Fitting a nanobody to a folate pathway enzyme

How does a binder cover a surface where hydrophobic side chains lie among charged groups and exposed backbone? It must bury the former while giving the latter partners to replace water. That is the problem at this site on 2-amino-4-hydroxy-6-hydroxymethyldihydropteridine pyrophosphokinase from Nitrospirota.

Target sequence, possibly one domain of the enzyme: MTLIALSIGSNLGKREENINKAIKMLSERGVIVQEVSSFYETEPWGYKDQPAFINIAVKAKTSLSPQKLLDVVKSIELKLGREKNFKWGPRLIDIDIIFYNDLIIDNDEIKIPHPLMQEREFVLKPLVEIMPHMVHPLFQRNIETLLNEFKGGIEIGKNNKHQD

Starting nanobody: QVQLVESGGGSVQAGGSLRLSCAASGYISSFSIVAWFRQAPGKGDERVAVIFRNVDIENYADSVKGRFTISQDNAKNTVYLQMNSLKPEDTALYYCASRDLSRPSARYINWGQGTQVTVSS

Predicted structure:
């Protein structure tokens, strides 16, 4: 069984229920859930007249390969209402593979660890709650340290220009 | 706001069974997580079983897997721990705790006082 970390987000409909459905579907498809974080909301400022994202981190184990895990993740996103032909339309759920043990995979289909995680508080905060000591295999820092460096304005890696 | 009360502890011979109950006296949201912990004399706390109640998913410590089963009865607002094939090493104070996923500042915010389980050889 391989240790994995997932980030799950929703910004449409009943966001907590969408996330719970995704977790249940993962558990039915070879992902053994060990821990879940609390729900994290991306606002308080951006929430006034529009729904904000809710994000959660999941610590789990799996016997699925990285490719099979990606296939499962994509299948769940599709079933929960991400339209097949919309590249930037509304999404009920986003599921990202953050870690697959200490593997580094960077090809056209799979990027693990998730390439923007160190610059995204909505990934780092939930992950610190459940896996603060997990070491990022590329940056050789644990998640708690990455969050502290993000909050301190420290640039992580060589080029961290990303759109949020 | 939520009180948790354990029951069902006692003494049993090795190989026996017990069922612990964790009754809640208040509202537990559908996003709550409930876990059973144990503390043996001179040892730290061990989470032996957890149920993610909102999705009805369970997980177990390796030390009890295959012997212990966590379950819930939402109509009774109660979580159970069925303990089979008990060993002297299972002797501990067993207590339940709950976590509200809507509150990111705390992992387990409601704690029971515990029920003693003693397994004799």
């Amino acid at each position: 069984m391989t240790l994995i970390a997932l980030s799950i987000g929703s910004n449409l409909g009943k966001r907590e229920e969408n996330i719970n459905k995704a977790i249940k579907m993962l558990s039915e498809r070879g992902v053994i859930v060990q821990e879940v974080s609390s729900f994290y909301e991306t606002e308080p400022w951006g929430y006034k007249d529009q729904p904000a994202f809710i994000n959660i981190a999941v610590k789990a184990k799996t016997s699925l390969s990285p490719q099979k895990l990606l296939d499962v993740v994509k299948s769940i996103e599709l079933k929960l209402g991400r339209e097949k032909n919309f590249k930037w339309g509304p999404r009920l759920i986003d599921i990202d593979i953050i870690f697959y043990n200490d593997l580094i995979i960077d090809n056209d289909e799979i990027k693990i660890p998730h390439p923007l995680m160190q610059e995204r508080e909505f990934v780092l905060k939930p992950l610190v709650e459940i896996m603060p000591h997990m070491v990022h295999p590329l940056f050789q820092r644990n998640i708690e340290t990455l969050l502290n460096e993000f909050k301190g304005g420290i640039e992580i890696g060589k080029n961290n220009k990303h759109q949020d | 706001q939520v009180q948790l009360v354990e029951s069902g502890g006692g003494s049993v011979q090795a190989g026996g069974s017990l069922r612990l109950s964790c009754a809640a006296s208040g509202y537990i949201s559908s996003f709550s997580i409930v876990a059973w912990f144990r503390q043996a004399p001179g040892k730290g706390d061990e989470r032996v079983a957890v149920i993610f109640r909102n999705v009805d998913i369970e997980n177990y410590a390796d030390s009890v897997k295959g012997r212990f089963t966590i379950s819930q009865d939402n109509a009774k607002n109660t979580v159970y721990l069925q303990m089979n094939s008990l060993k002297p090493e299972d002797t501990a104070l067993y207590y339940c705790a709950s976590r509200d996923l809507s509150r990111p500042s705390a992992r387990y915010i409601n704690w029971g006082q515990g029920t003693q389980v003693t397994v004799s050889s």

All structures and outcomes here reflect a model's prediction of the interface, not laboratory measurement. Numbering is sequential along each chain, with no antibody scheme. Edits are always to the binder, each applied to the best sequence so far, called the working design.

Q: F31, in the binder's CDR1 loop, rests against target E16, N20 and F39. What does F31N do?

A: It is predicted to stabilize the complex greatly and gives the new working design. N31 still touches target F39 and now hydrogen-bonds to E16 and N20. An amide probably suits these polar neighbors better than a phenyl ring, which covers them without satisfying them.

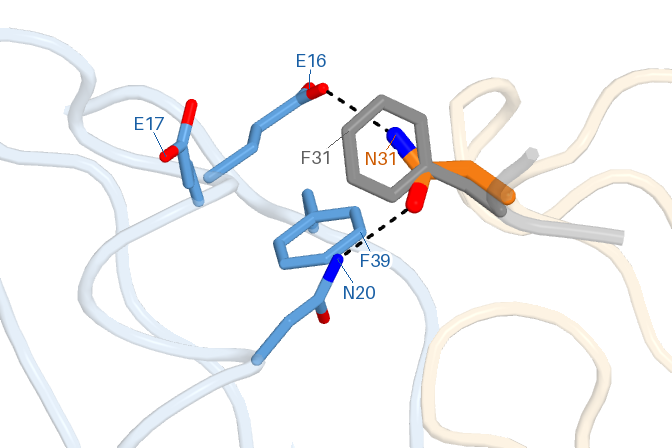
F31N beside target E16, N20 and F39, with the old side chain gray, the new one orange and target residues blue. Only one of the repeated predictions is pictured each time, with dashes for its possible hydrogen bonds; the text follows the consensus of the predictions, so the two can differ.

Q: In CDR3, L101 lies against target V36, S38 and F39 and pairs with F39 backbone to backbone, while R103's backbone bonds to target S38. How do L101Q and R103S fare?

A: They come out ahead in the prediction and are kept. Those contacts persist, and Q101 adds a hydrogen bond to the target's S37 backbone, though binder N31 loses target N20 and F39. The new bond may explain the gain, but neither edit is tested alone.

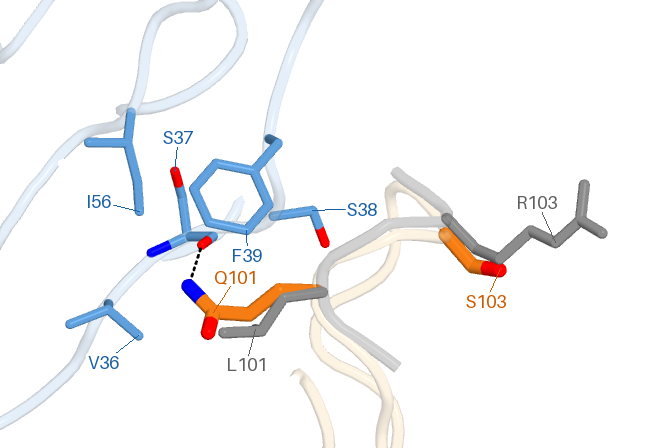
L101Q and R103S near target V36, S37, S38 and F39.

Q: N31 bonds to target E16, I57 contacts target I23, K24, S27 and V33, Q101 lines target V36 to F39, and S105's backbone bonds to target S38. What follows from N31F, I57Y, Q101E and S105R?

A: The design is a far poorer predicted binder and is dropped. It has no reliable placement from which to read contacts. Undoing the helpful F31N plausibly contributes.

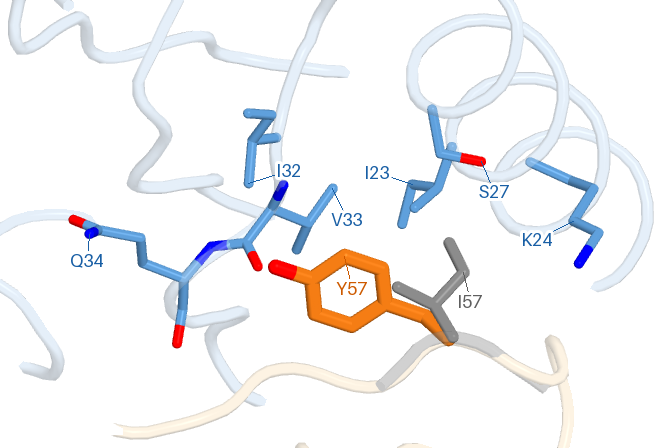
I57Y, overlaid on the earlier pose, near target I23, K24, S27 and V33.

Q: N31 bonds to target E16, and F52 in CDR2 lies along the target strand from V33 to V36. What about N31Y with F52T?

A: The pair is predicted to destabilize the complex severely and is discarded. No dependable pose emerges. Tyrosine may repeat phenylalanine's poor fit at 31, and threonine may cover too little of the strand.

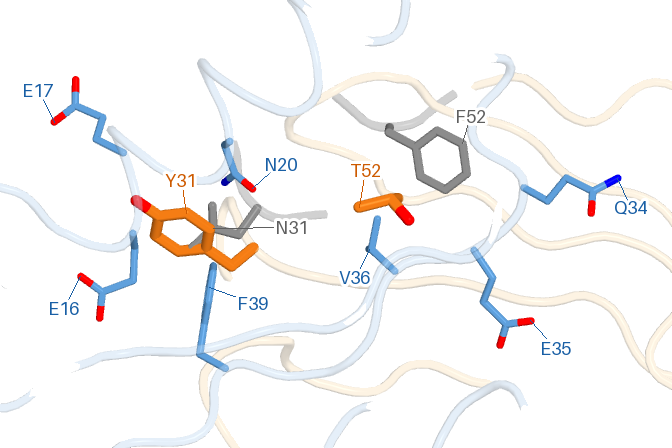
N31Y and F52T with target E16, N20, E35 and V36.

Q: F52 covers that strand, while D100 in CDR3 only grazes target S38. How do F52M and D100E compare?

A: They fall far behind in the prediction, leaving the working design unchanged. The binding geometry is uncertain. Trading a flat, well-packed ring for flexible methionine seems the likelier cause, though D100E cannot be cleared.

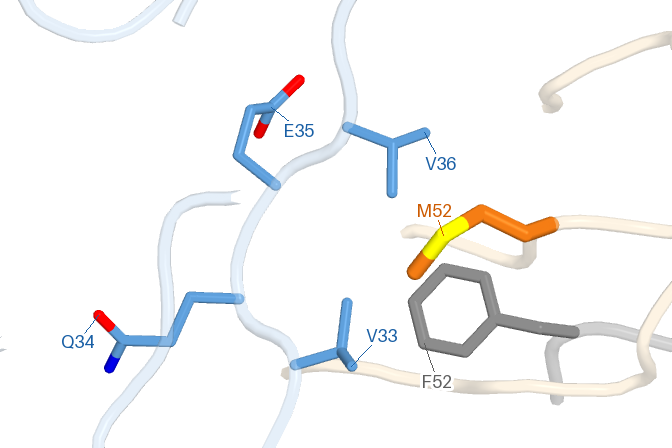
F52M beside target V33 to V36.

Q: With F52 on the strand and CDR3's P104 against target Y40, what do F52V and P104M do?

A: They are expected to reduce affinity sharply and are not kept. The model finds no convincing arrangement. Valine is hydrophobic but may lack the ring's reach, and the proline edit's share is unknown.

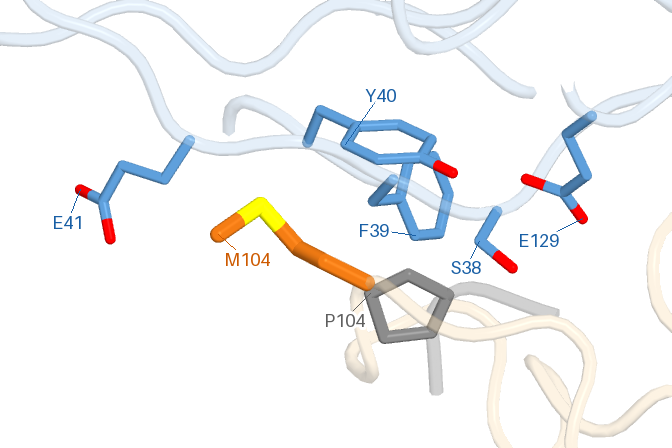
P104M near target S38, F39 and Y40.

Q: In CDR2, N54 hydrogen-bonds to target N20. V55 touches target N20 and I23, with a backbone bond to K24, and I57 contacts target I23, K24, S27 and V33. What comes of N54G, V55A and I57V?

A: The result is a better predicted binder and becomes the working design. A55 and V57 preserve the packing, although the bond from 55 disappears. G54 scarcely reaches target N20, while binder N31 regains target N20 and F39. Smaller side chains may let the loop settle against the helix, but the credit belongs to the set.

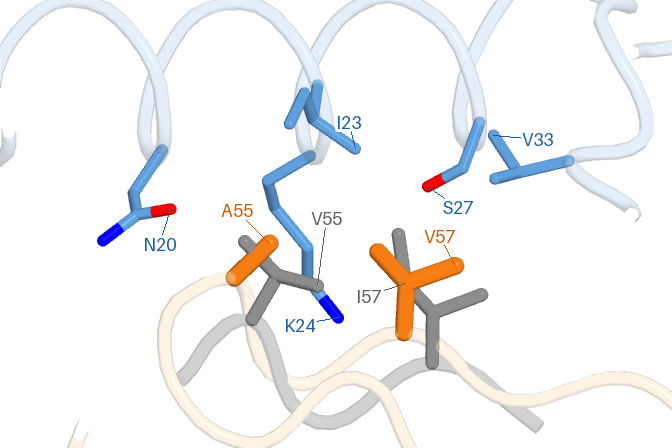
V55A and I57V with target N20, I23, K24 and V33.

Q: N31 contacts target E16, N20 and F39, and F52 covers the strand. In CDR3, R99 forms salt bridges to target E35 and E129 and bonds to the V36 backbone, while S105 brushes target S38 and E129. What of N31Q, F52S, R99E and S105T?

A: This design trails far behind in the prediction and is set aside, with no trustworthy pose. Glutamate at 99 could repel the target's acids, and serine at 52 would surrender packing surface, but these effects cannot be separated.

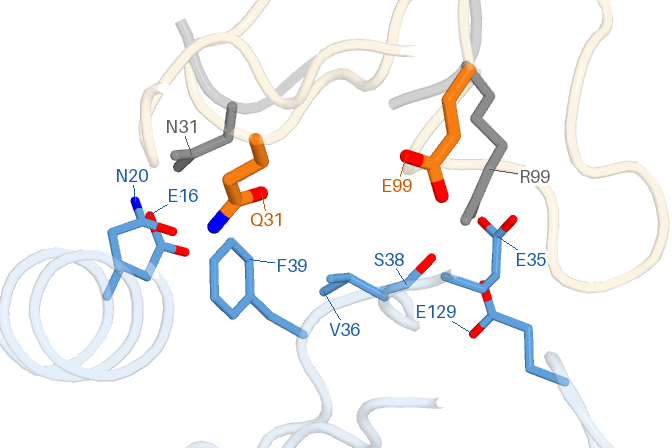
N31Q and R99E, overlaid on the earlier pose, near target E16, N20, E35 and E129.

Q: F52 lies on the strand, G54 grazes target N20, A55 touches target N20 and I23, and V57 meets the target's helix and V33. How do F52D, G54A, A55T and V57L fare?

A: They are predicted to destabilize the complex greatly and are dropped. The contacts cannot be assigned. Aspartate near target E35 may be repelled, and the larger residues might crowd the helix.

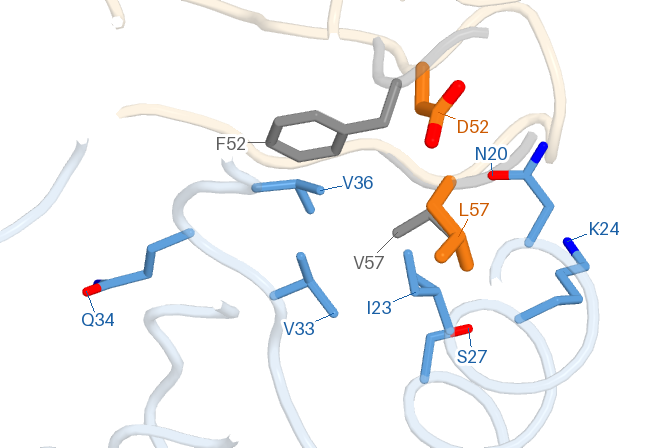
F52D and V57L, overlaid on the earlier pose, near target I23, K24, V33 and V36.

Q: F52 spans target V33, Q34, E35 and V36. What does F52L do alone?

A: It is expected to reduce affinity, so F52 stays. Leucine reaches only target V36. This suggests that hydrophobicity is insufficient here, and that a broad, flat ring covers the strand better than a branched chain.

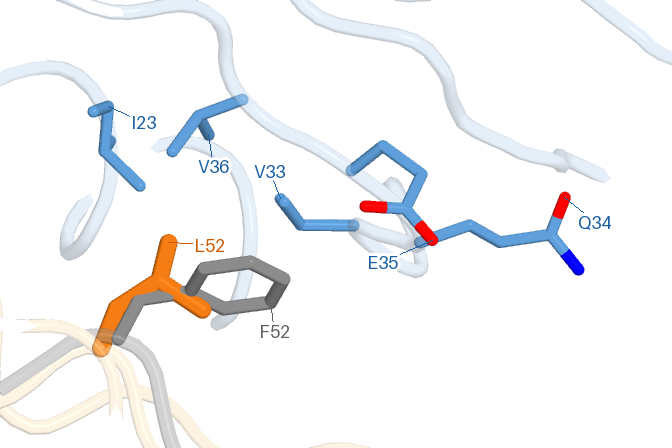
F52L with target I23 and V33 to V36.

Q: Starting from those same strand contacts, what does F52Y do?

A: Predicted binding is about the same, and F52 is retained. Y52 packs against target E35 and V36 and hydrogen-bonds to E35 and the V36 backbone, while binder R99 loses its bonds to both. The hydroxyl apparently takes over existing partners, so its new bonds bring no net gain.

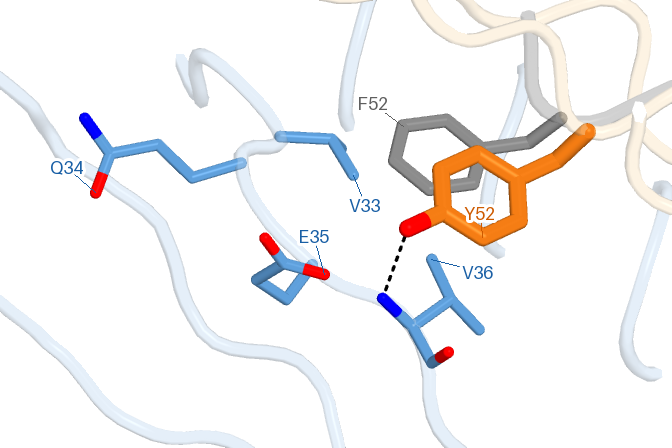
F52Y beside target V33 to V36.

Q: S105 lightly touches target S38 and E129. What is the effect of S105N?

A: The prediction is essentially level, and the edit is not adopted. N105 merely brushes target S38, probably too peripheral a position for its amide to matter.

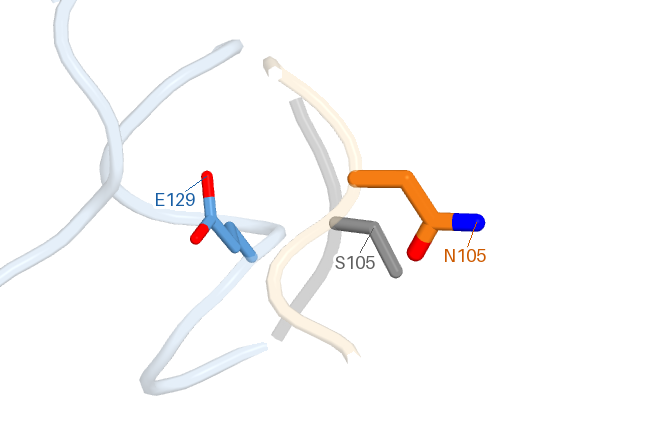
S105N near target E129.

Q: N59 in CDR2 touches target V33, and R99 bonds to target E35, E129 and V36. S105 skims target S38 and E129, and A106 rests on the latter. What about N59S, R99G, S105G and A106P?

A: This is a poorer predicted binder and is not carried forward. S59 bonds to the target's V33 backbone, but G99 and P106 make no lasting contact. Binder R107 picks up target E35 and V36, so losing the hold on target E129 may be the cost.

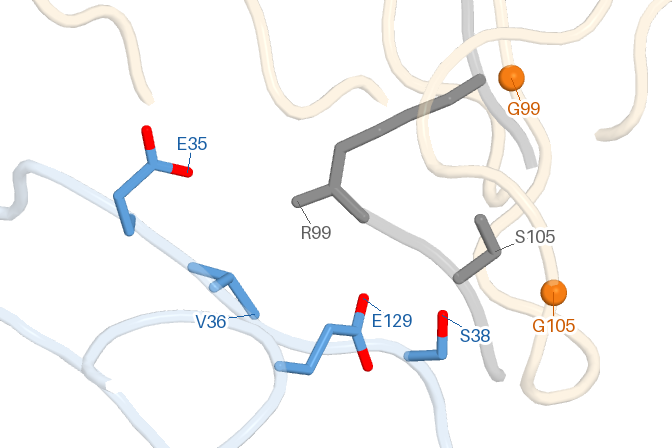
R99G and S105G with target E35, V36, S38 and E129.

Q: D56 in CDR2 bonds through its backbone to target K24, D100 grazes target S38, and Q101 bonds to the backbone of target S37 and F39. What do D56Y, D100L and Q101L do?

A: They come out behind in the prediction and are discarded. Positions 56 and 100 keep their contacts, but L101 cannot make the side-chain bond to target S37. This agrees with the earlier gain involving glutamine, although again the edit is not isolated.

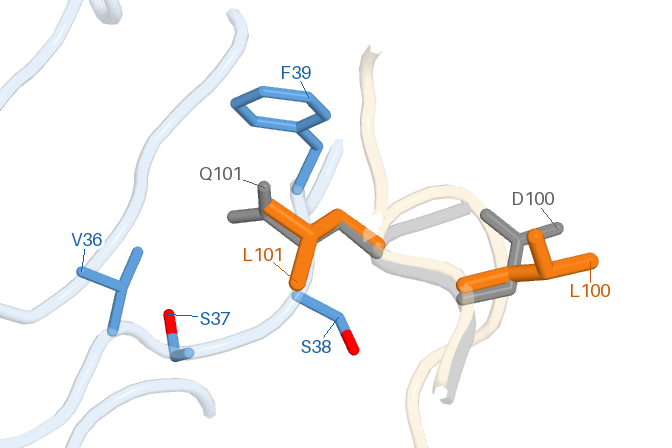
D100L and Q101L beside target V36 to F39.

Q: D56 and S103 use their backbones to bond to target K24 and S38 respectively, S102 has no consistent partner, and P104 touches target Y40. What follows from D56N, S102Y, S103R and P104K?

A: Together they are expected to enhance affinity and are kept. Y102 packs against target F39 and hydrogen-bonds to target E16, which binder N31 releases. K104 still touches target Y40 and takes over the backbone bond to S38, while N56 retains target K24. Tyrosine's ring and hydroxyl plausibly suit this mixed patch, though any of the edits could contribute.

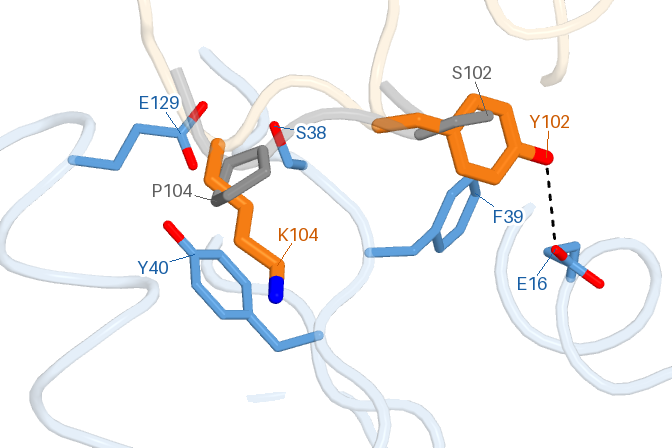
S102Y and P104K with target E16, S38, F39 and Y40.

This last design is the best overall, a far better predicted binder than the start, with a confidently modelled interface. It carries F31N, N54G, V55A, D56N, I57V, L101Q, S102Y and P104K, with position 103 back to arginine.

Final nanobody: QVQLVESGGGSVQAGGSLRLSCAASGYISSNSIVAWFRQAPGKGDERVAVIFRGANVENYADSVKGRFTISQDNAKNTVYLQMNSLKPEDTALYYCASRDQYRKSARYINWGQGTQVTVSS

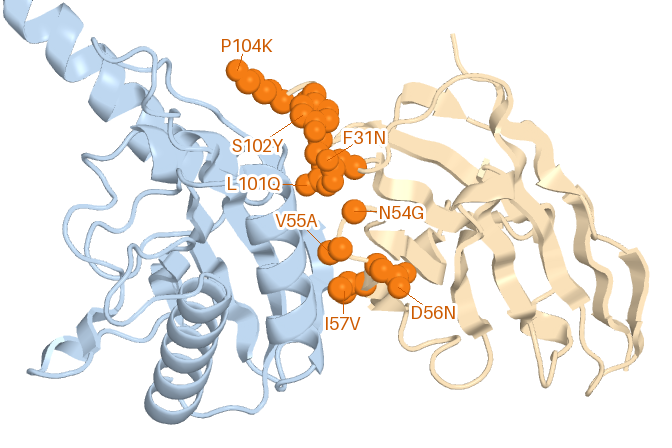
The final complex, with the target pale blue, the binder pale orange and side chains that differ from the start as orange spheres.

The predictions favor an aromatic ring at binder position 52, over the target's V33 to V36 strand, and a small amide at 31, beside target N20. Single edits support both choices.

Evidence from combined edits favors compact residues at 54, 55 and 57 against the helix, glutamine at 101 to bond with exposed backbone, and tyrosine at 102 to span target E16 and F39. Binder R47 and R99 supply positive charge for target E35, with R99 also reaching E129. The predictions argue against a bulky ring at 31, a nonaromatic residue at 52 and, less certainly, removing or reversing the charge at 99.